# Antibody Fv variants against the NatC subunit Naa38

The target is N-alpha-acetyltransferase 38 (Naa38), an auxiliary subunit of the NatC complex of *Schizosaccharomyces pombe*. The site consists mostly of strands and their connecting loops, with a mix of hydrophobic and charged side chains.

Target sequence: MENGEILLTSWLNRSVHIEIFDERKFIGKFLCTDREGAAILSNTTEYNKGFSRALGLVVIPGKHIKSFSVRA

Starting Fv: VH: QVQLVQSGAEVKKPGASVKVSCKASGYTLSFDAIHWVRQAPGQGLEWVGWILPGAGLTFYAQKFRGRVTMTRDTSISTAYMELSRLRSDDTAVYYCARQNLRDFATLSGFDPWGRGTLVTVSS VL: QAVLTQPPSVSGAPGQRVTISCTGSSSDTIARTDVHWYQQLPGTAPKLLIYENNKRPSGVPDRFSGSKSGTSASLAITGLQAEDEADYYCQSYDGSSNAIVFGGGTQLTVL

Structure prediction before any mutation:
């Protein structure tokens, strides 16, 4: 268990919204993070300029994340 | 390079359980997903579920929930699938297969596959 | 739950072109997902042949190609060879069940 992951444990299994710097958005269930700060999501849909595609399992490298929010 | 080595064939009676192993070599069993897929004799491929060995998280196809348990032992780079309350229609070759999730390669298919483990359920 | 439908069999002569279709039962499959293809030679495990609709892994010859349009995907094999005789499976993701789905498989015979 890493210190940065302690702050994210309250978000486990919550629906999250991630925007990356190329403006794609990902909505999925937050499963965990790796030691490099990547987010691992399940049941994930990618949104790109009005188009969507269902991906399932996704790893989003932390360096690409522009914003990260938890949905209510 | 990357290989998945599976345990040997098993013969079981109805009502028993079976535990199949899948040992990874050539990489650390971490954030890749290991999928389990079965194939009954003369039939197509049927997805059973996945495990994320690094975190120990699992997701099972609806058909198998309540009968399947996937686990891992990261110290020996091995994933396991256990199927309980076996029936004759569980006779199949059980494959493990890797989905590479690293470096935004999350959209790749399954590569490599293990050679399969034949499980025969007969009375 | 989504179903991926493939023809049960196709055939072709050496040197010819064949195609194998993979059709999704709903708009949540194929049209809005990635499609992968696997080759399964007799008595062996499946092998990744095409990923992400139209990409080839290293070692797969360019006579294998994939495409996707609407709710249908297609695997094309040109310059057909005897060693191409195998079963071929498409695979995608069904968002409604959060499940991996495979097509029923297509047996290719080289005549």
């Amino acid at each position: 268990m890493e210190n940065g992951e302690i702050l994210l444990t309250s978000w486990l299994n919550r629906s999250v919204h991630i925007e990356i710097f190329d403006e794609r958005k990902f909505i999925g269930k937050f499963l965990c993070t790796d030691r490099e700060g990547a987010a691992i999501l399940s049941n994930t849909t990618e949104y790109n300029k009005g188009f969507s595609r269902a991906l399932g399992l996704v790893v989003i490298p932390g360096k690409h994340i522009k914003s990260f929010s938890v949905r209510a | 390079q990357v290989q998945l080595v599976q345990s040997g064939a098993e013969v079981k009676k109805p009502g028993a359980s079976v535990k199949v192993s899948c040992k990874a070599s050539g990489y650390t069993l971490s954030f890749d997903a290991i999928h389990w897929v079965r194939q009954a004799p003369g039939q197509g491929l049927e997805w059973v579920g996945w495990i994320l060995p690094g975190a120990g998280l699992t997701f099972y196809a609806q058909k198998f929930r309540g009968r399947v348990t996937m686990t891992r032992d990261t110290s020996i780079s091995t994933a396991y699938m256990e199927l309980s309350r076996l029936r004759s229609d569980d006779t199949a070759v059980y494959y493990c297969a890797r989905q590479n999730l690293r470096d935004f390669a999350t959209l790749s298919g399954f590569d490599p596959w293990g050679r399969g483990t034949l499980v025969t359920v007969s009375s | 739950q989504a179903v991926l439908t493939q023809p049960p069999s196709v055939s072709g002569a050496p040197g010819q072109r064949v195609t194998i279709s993979c059709t999704g039962s709903s708009s949540d499959t194929i049209a809005r997902t990635d499609v992968h293809w696997y080759q399964q030679l007799p008595g062996t495990a499946p092998k990744l042949l095409i990923y992400e609709n139209n990409k080839r892994p290293s070692g797969v010859p360019d006579r294998f190609s994939g495409s996707k349009s609407g709710t249908s995907a297609s695997l094309a094999i040109t310059g057909l060879q005897a060693e191409d005789e195998a079963d071929y499976y498409c695979q995608s993701y069904d968002g409604s069940s959060n499940a991996i789905v495979f097509g029923g498989g297509t047996q290719l015979t080289v005549l």

Numbering is sequential along each chain and follows no antibody scheme. The structures and binding effects described here are plausible, but all are computed and none is measured.

At the start, the heavy chain makes mostly hydrophobic contacts, including with target I20, F26 and L57 through P61. The light chain meets target N43 and S52 through G56. Each trial modifies the parent sequence, meaning the best design so far.

## Trial 1

Light-chain N98→E leaves computed binding about the same, and the parent sequence stays. Glutamate keeps this CDR-L3 position against target N43 and adds a hydrogen bond to it. Small contact changes elsewhere may offset the new bond.

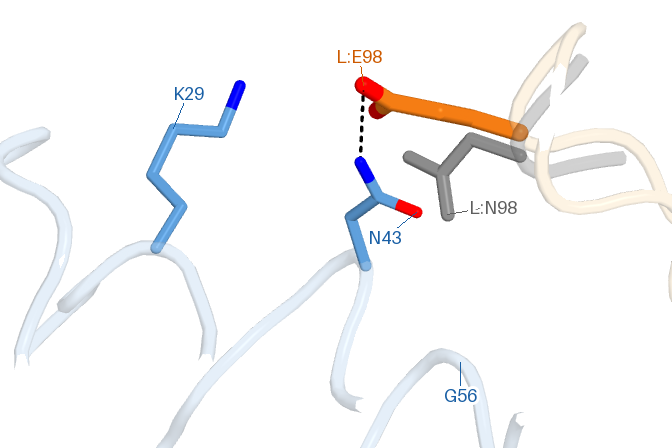
Light-chain N98→E near target K29, N43 and G56, with the old side chain in gray, the new one in orange and target residues in blue. Only one of the repeated predictions is pictured each time, with dashes for its possible hydrogen bonds; the description keeps to bonds found in a majority of the models.

## Trial 2

Heavy-chain F104→H + light-chain N98→E is predicted to be harmless, but is not kept. In CDR-H3, phenylalanine lies against target I20, F26, I60, P61 and H64, whereas histidine only grazes target V59. A new salt bridge from heavy-chain R102 to target D34, along with the glutamate's hydrogen bond to target N43, may compensate.

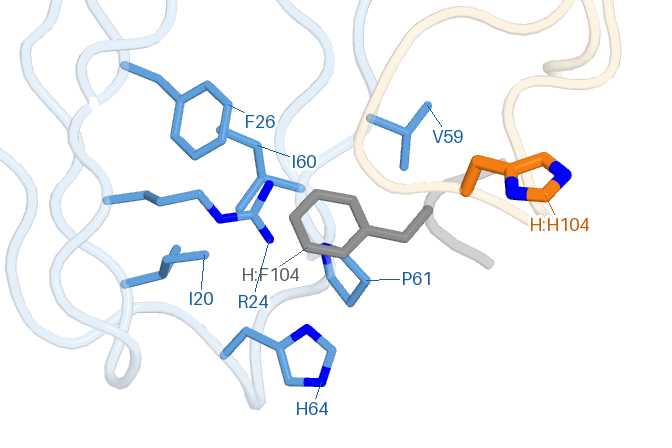
Heavy-chain F104→H among target I20, F26, V59, I60, P61 and H64.

## Trial 3

Heavy-chain F104→L + light-chain Y93→W scores far below the parent sequence. Leucine retains hydrophobic contact with target F26 and I60. Tryptophan loses the tyrosine's hydrogen bond to target N43 and its contact with target L55. Since heavy-chain position 104 tolerates histidine, the bulkier CDR-L3 ring is the likelier cause, though it is not tested alone.

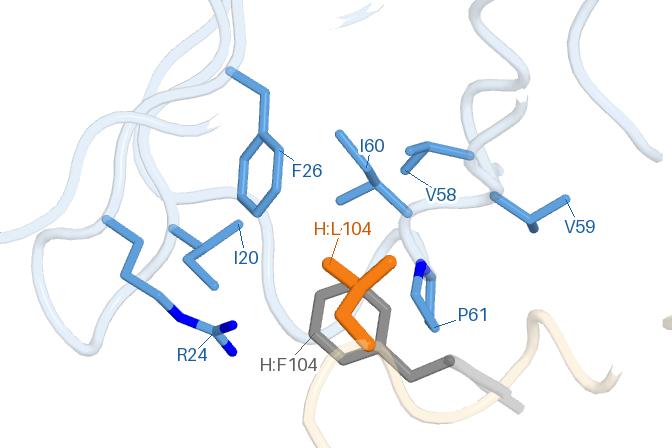
Heavy-chain F104→L beside target I20, F26, V58 and I60.

## Trial 4

With heavy-chain Q99→Y + L107→E, computed binding goes down. Both original CDR-H3 residues only skim the target, and neither replacement makes a lasting contact. The effect may be indirect: heavy-chain L101 leaves target L57, and light-chain Y93 loses its hydrogen bond to target N43.

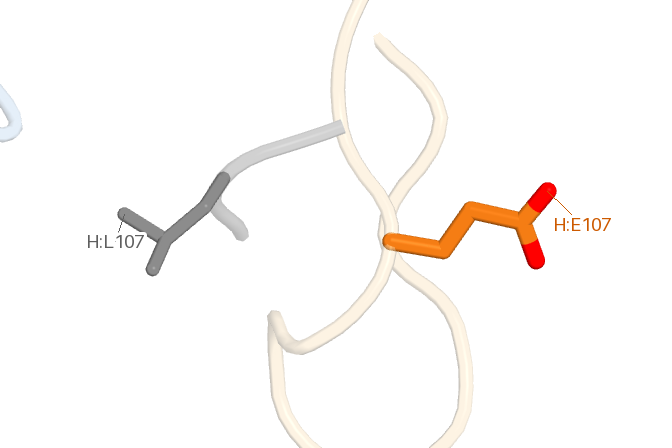
Heavy-chain L107→E, with the old binder overlaid on the new pose and no target residue near enough to draw.

## Trial 5

Heavy-chain T106→V + light-chain R32→G is expected to give a weaker binder. Valine gives up the threonine's contact with target V58, and nearby heavy-chain F104 loses target I20 and I60. In CDR-L1, glycine preserves the backbone hydrogen bond to target A54 but not the arginine's bond to target S52. Either substitution could be responsible.

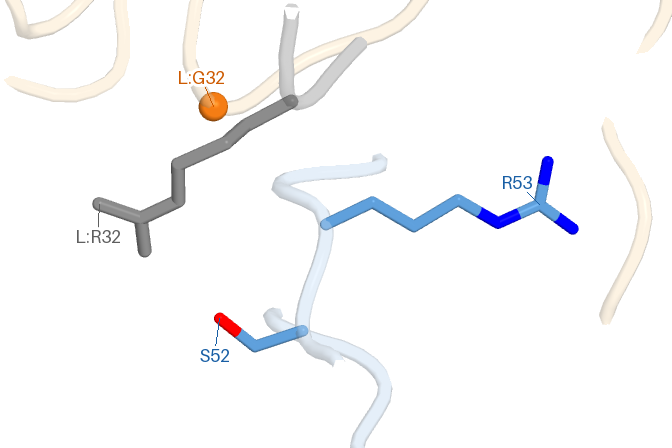
Light-chain R32→G near target S52 and R53.

## Trial 6

Heavy-chain W50→F + light-chain D34→E is predicted to destabilize the complex severely. In the parent sequence, the CDR-H2 tryptophan rests on target L57 and the CDR-L1 aspartate forms a salt bridge with target R53. The variant cannot be placed reliably on the target, so its contacts offer no explanation. Both changes are conservative, suggesting that exact size matters at one or both positions.

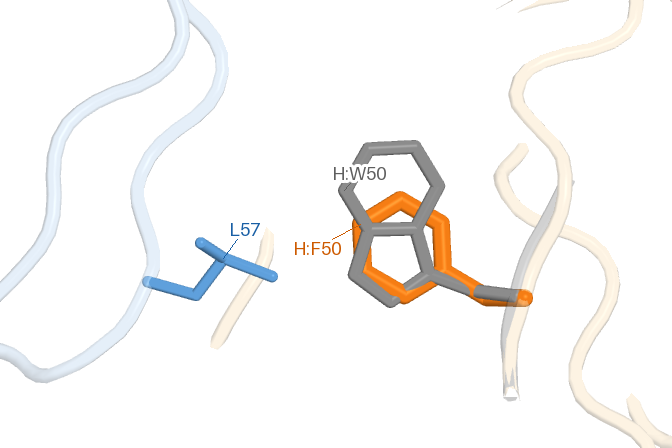
Heavy-chain W50→F near target L57, with the old binder overlaid on the new pose.

## Trial 7

Light-chain R32→Q + T33→L scores below the parent sequence. Glutamine keeps the backbone bond to target A54 but loses the hydrogen bond to target S52. Leucine, like threonine, hardly reaches target A54. The same S52 bond disappears without penalty in trial 1, so the contacts do not fully explain the drop.

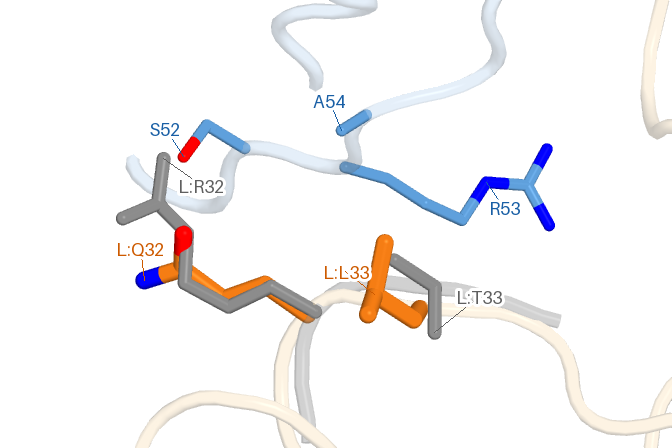
Light-chain R32→Q + T33→L alongside target S52, R53 and A54.

## Trial 8

Heavy-chain F31→K + T106→I is predicted to be harmful. In CDR-H1, lysine trades the ring's contacts with target D34 and I40 for a salt bridge to target E36. Isoleucine loses the threonine's contact with target V58, and heavy-chain F104 again leaves target I20 and I60. The resemblance to trial 5 suggests that replacing the threonine disturbs CDR-H3, although neither trial isolates it.

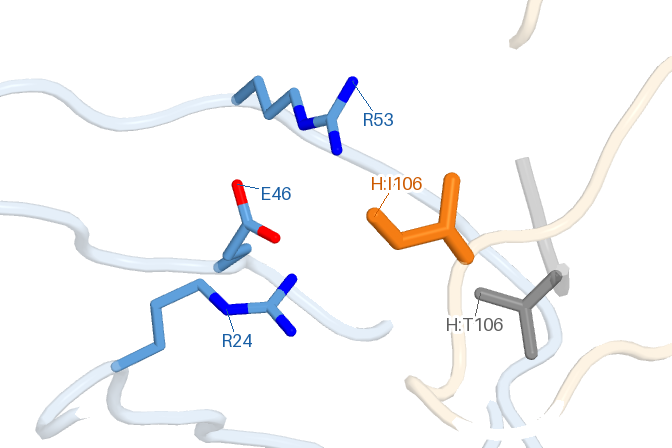
Heavy-chain T106→I near target R24, E46 and R53, with the old binder overlaid on the new pose.

## Trial 9

With heavy-chain R102→Q + D103→I, computed binding goes up, and the variant becomes the parent sequence. Neither old residue holds a consistent target contact. The pose now shifts, and isoleucine settles against target I20, F26 and I60, the patch previously covered by heavy-chain F104. The backbones of heavy-chain L101 and I103 both hydrogen-bond with that of target V59, while glutamine only brushes the surface.

A branched hydrocarbon suits this nonpolar patch better than aspartate does. That is the probable source of the gain, though the substitutions are not separated.

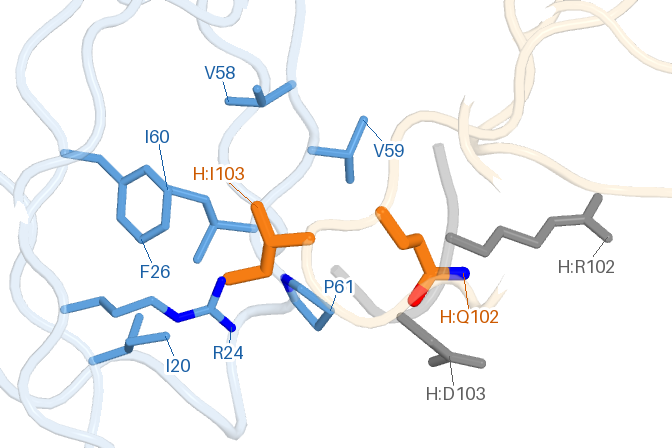
Heavy-chain R102→Q + D103→I near target I20, F26, V59 and I60, with the old binder overlaid on the new pose.

## Trial 10

Heavy-chain F104→H + light-chain N98→E scores level with the new parent sequence and is not kept. Histidine touches target P61 where phenylalanine touched target H64. Glutamate loses the asparagine's hydrogen bond to target N43, while light-chain Y93 regains its own. With heavy-chain I103 on the hydrophobic patch, the neighboring ring appears to matter little.

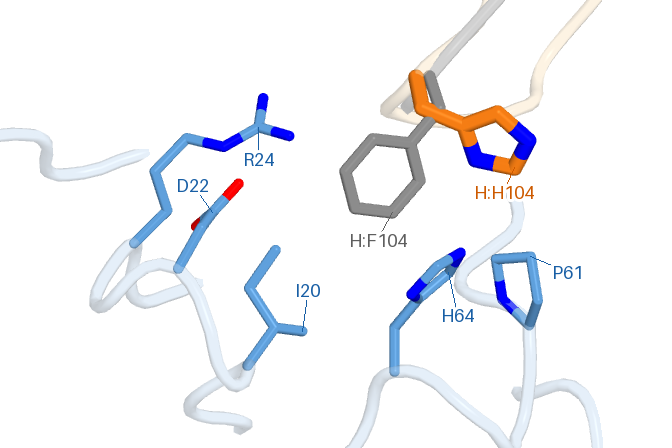
Heavy-chain F104→H near target R24, P61 and H64.

## Trial 11

Heavy-chain F104→D + light-chain R32→E is predicted to be harmless, leaving the parent sequence in place. Aspartate exchanges contact with target H64 for a salt bridge to target R24. Glutamate retains the bond to target A54, which runs through the backbone and may explain why charge reversal is tolerated in this pose.

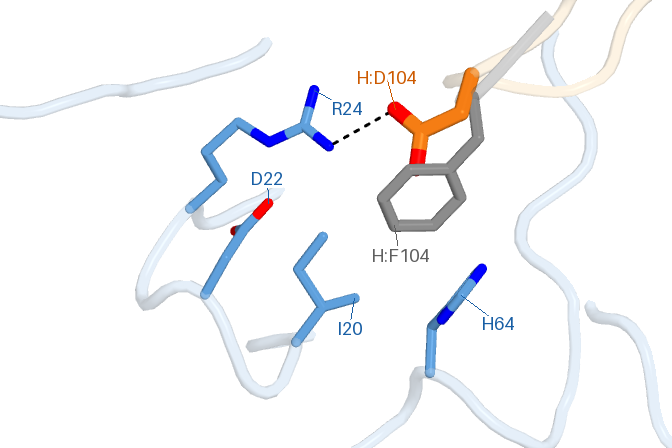
Heavy-chain F104→D near target I20, D22, R24 and H64.

## Trial 12

Heavy-chain F31→Y + light-chain D34→P is predicted to destabilize the complex. Tyrosine keeps contact with target V59 and adds target A38. Proline touches target L55 but cannot form the aspartate's salt bridge to target R53. Losing that charge pair is the more plausible cause.

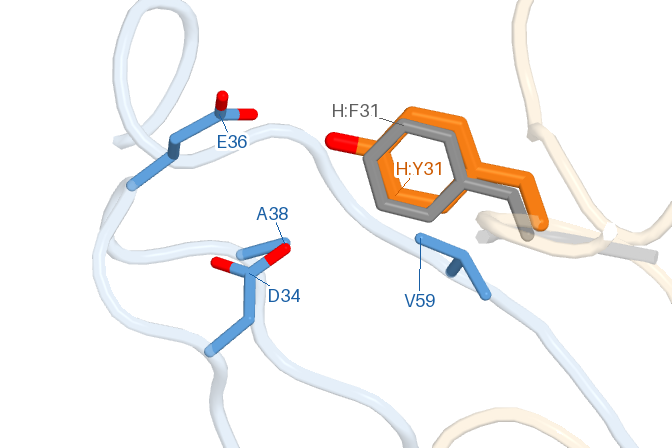
Heavy-chain F31→Y beside target D34, E36, A38 and V59.

## Trial 13

Light-chain N98→D scores slightly above the parent sequence and is carried forward. Aspartate stays against target N43 without the asparagine's hydrogen bond, light-chain Y93 bonds to that residue instead, and heavy-chain I103 reaches target V58. The same exchange of bonds brings no gain in trial 10, so the contacts explain this small advantage only in part.

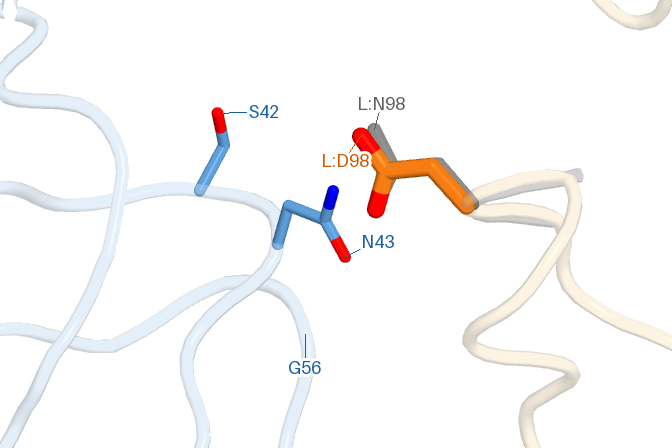
Light-chain N98→D near target S42, N43 and G56.

## Trial 14

Heavy-chain Q99→M makes little difference to computed binding and is not kept. Neither side chain engages the target consistently. Elsewhere, heavy-chain S30 gains a hydrogen bond to target D34 while heavy-chain F31 loses target V59, and such shifts may cancel out.

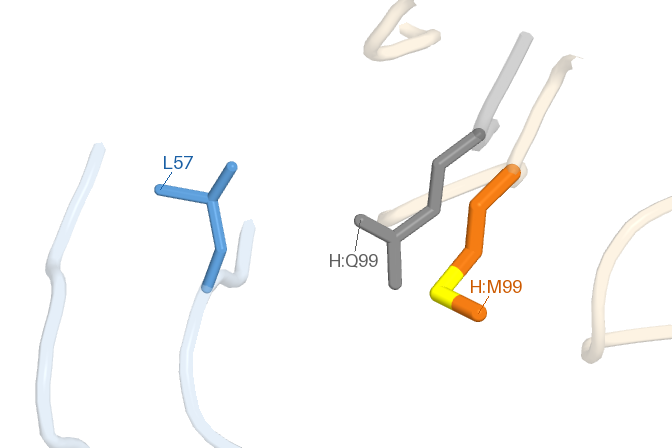
Heavy-chain Q99→M with target L57.

## Trial 15

Heavy-chain S30→R + F31→Y is expected to give a stronger binder, and both substitutions enter the parent sequence. Serine only grazes target I40, whereas the long, positive arginine forms salt bridges with target D34 and E36. Tyrosine keeps the ring contacts with target D34 and V59, adds target A38, and hydrogen-bonds to target D34. Both residues suit this acidic edge, and their shares of the gain are unknown. The result also points to proline as the liability in trial 12.

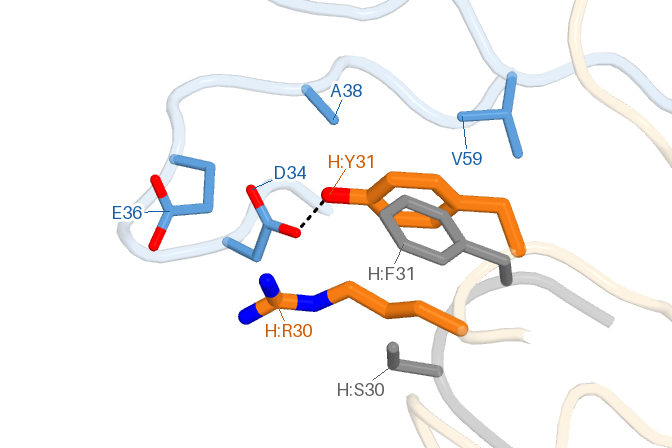
Heavy-chain S30→R + F31→Y beside target D34, E36, A38 and V59.

## Trial 16

Heavy-chain A55→F + light-chain D98→E scores about the same as the parent sequence, which stays. In CDR-H2, alanine scarcely reaches target C32, while phenylalanine covers target C32, D34 and I40. Glutamate lacks the hydrogen bond that aspartate makes to the target N43 backbone in this parent sequence. A gain on one chain may be masking a loss on the other.

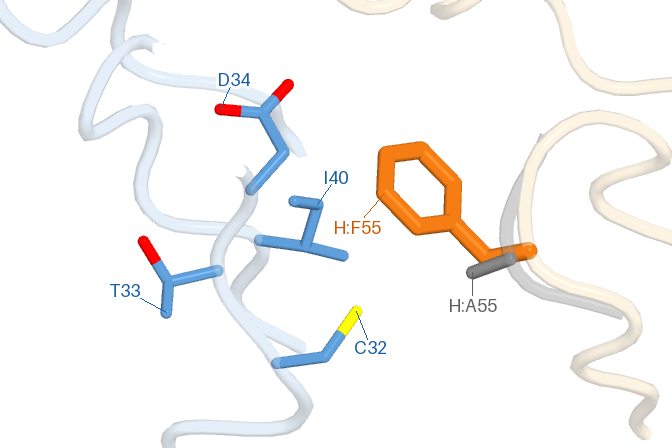
Heavy-chain A55→F beside target C32, T33, D34 and I40.

## Trial 17

With heavy-chain Q102→G + light-chain D34→P, computed binding goes down. As in trial 12, proline replaces the salt bridge to target R53 with a contact to target L55. Glycine removes little direct contact, but neighboring heavy-chain I103 loses its backbone bond with target V59, so a looser CDR-H3 may add to the cost.

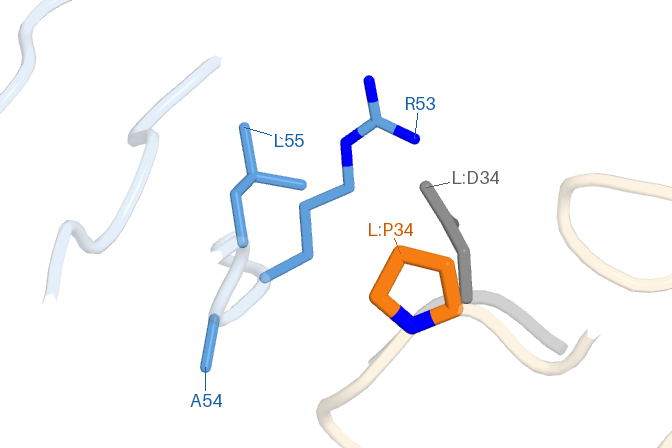
Light-chain D34→P near target R53, A54 and L55.

## Trial 18

Heavy-chain A55→F + F104→H is predicted to be slightly helpful, and both substitutions are kept. The new phenylalanine again extends the alanine's faint contact to cover target C32, D34 and I40. Histidine gives up target I20, stays against target H64 and hydrogen-bonds to target R24. Each substitution has been neutral when paired with light-chain E98, so neither can take sole credit.

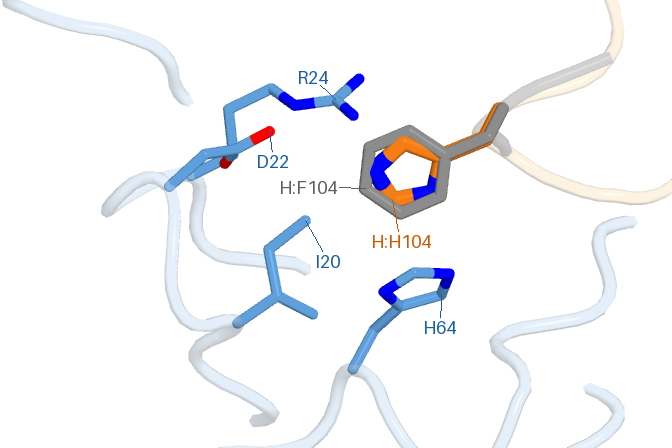
Heavy-chain F104→H near target I20, D22, R24 and H64.

## The best design

The variant from trial 18 is the best overall. It scores far above the start, and its interface is predicted with confidence. It carries heavy-chain S30→R + F31→Y + A55→F + R102→Q + D103→I + F104→H and light-chain N98→D.

Final Fv: VH: QVQLVQSGAEVKKPGASVKVSCKASGYTLRYDAIHWVRQAPGQGLEWVGWILPGFGLTFYAQKFRGRVTMTRDTSISTAYMELSRLRSDDTAVYYCARQNLQIHATLSGFDPWGRGTLVTVSS VL: QAVLTQPPSVSGAPGQRVTISCTGSSSDTIARTDVHWYQQLPGTAPKLLIYENNKRPSGVPDRFSGSKSGTSASLAITGLQAEDEADYYCQSYDGSSDAIVFGGGTQLTVL

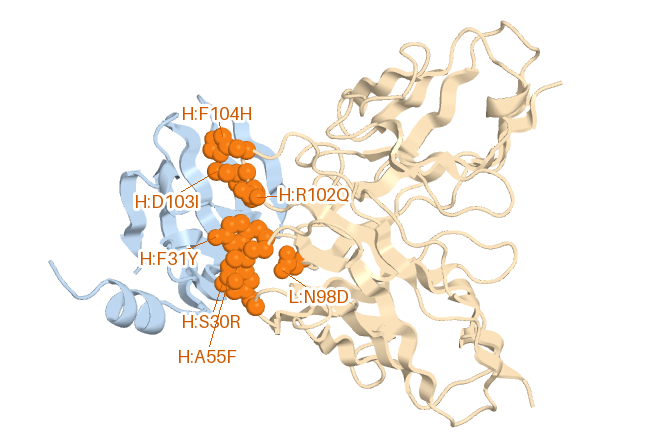
The whole final complex, with the target in pale blue, the binder in pale orange and side chains that differ from the start as orange spheres.

## What this target wants from a binder

The predictions favor a hydrophobic center with matched charges around it. Heavy-chain I103 covers target I20, F26, V58 and I60, and joins heavy-chain L101 in bonding to the target V59 backbone. With that patch covered, heavy-chain position 104 can be aromatic or polar. Around target D34, the favored heavy-chain combination is a positive residue at 30, a hydrogen-bonding aromatic at 31 and, less certainly, a hydrophobic ring at 55.

On the light chain, the predictions favor aspartate at 34 opposite target R53, and tyrosine at 93 beside target N43, with a slight preference for aspartate at 98.

They argue against replacing light-chain D34 or Y93, or heavy-chain W50 or T106, even with similar residues. Every variant that does so has weaker computed binding, though each also carries a second substitution. A new salt bridge or hydrogen bond is not reliably predicted to help when existing contacts are lost along with it.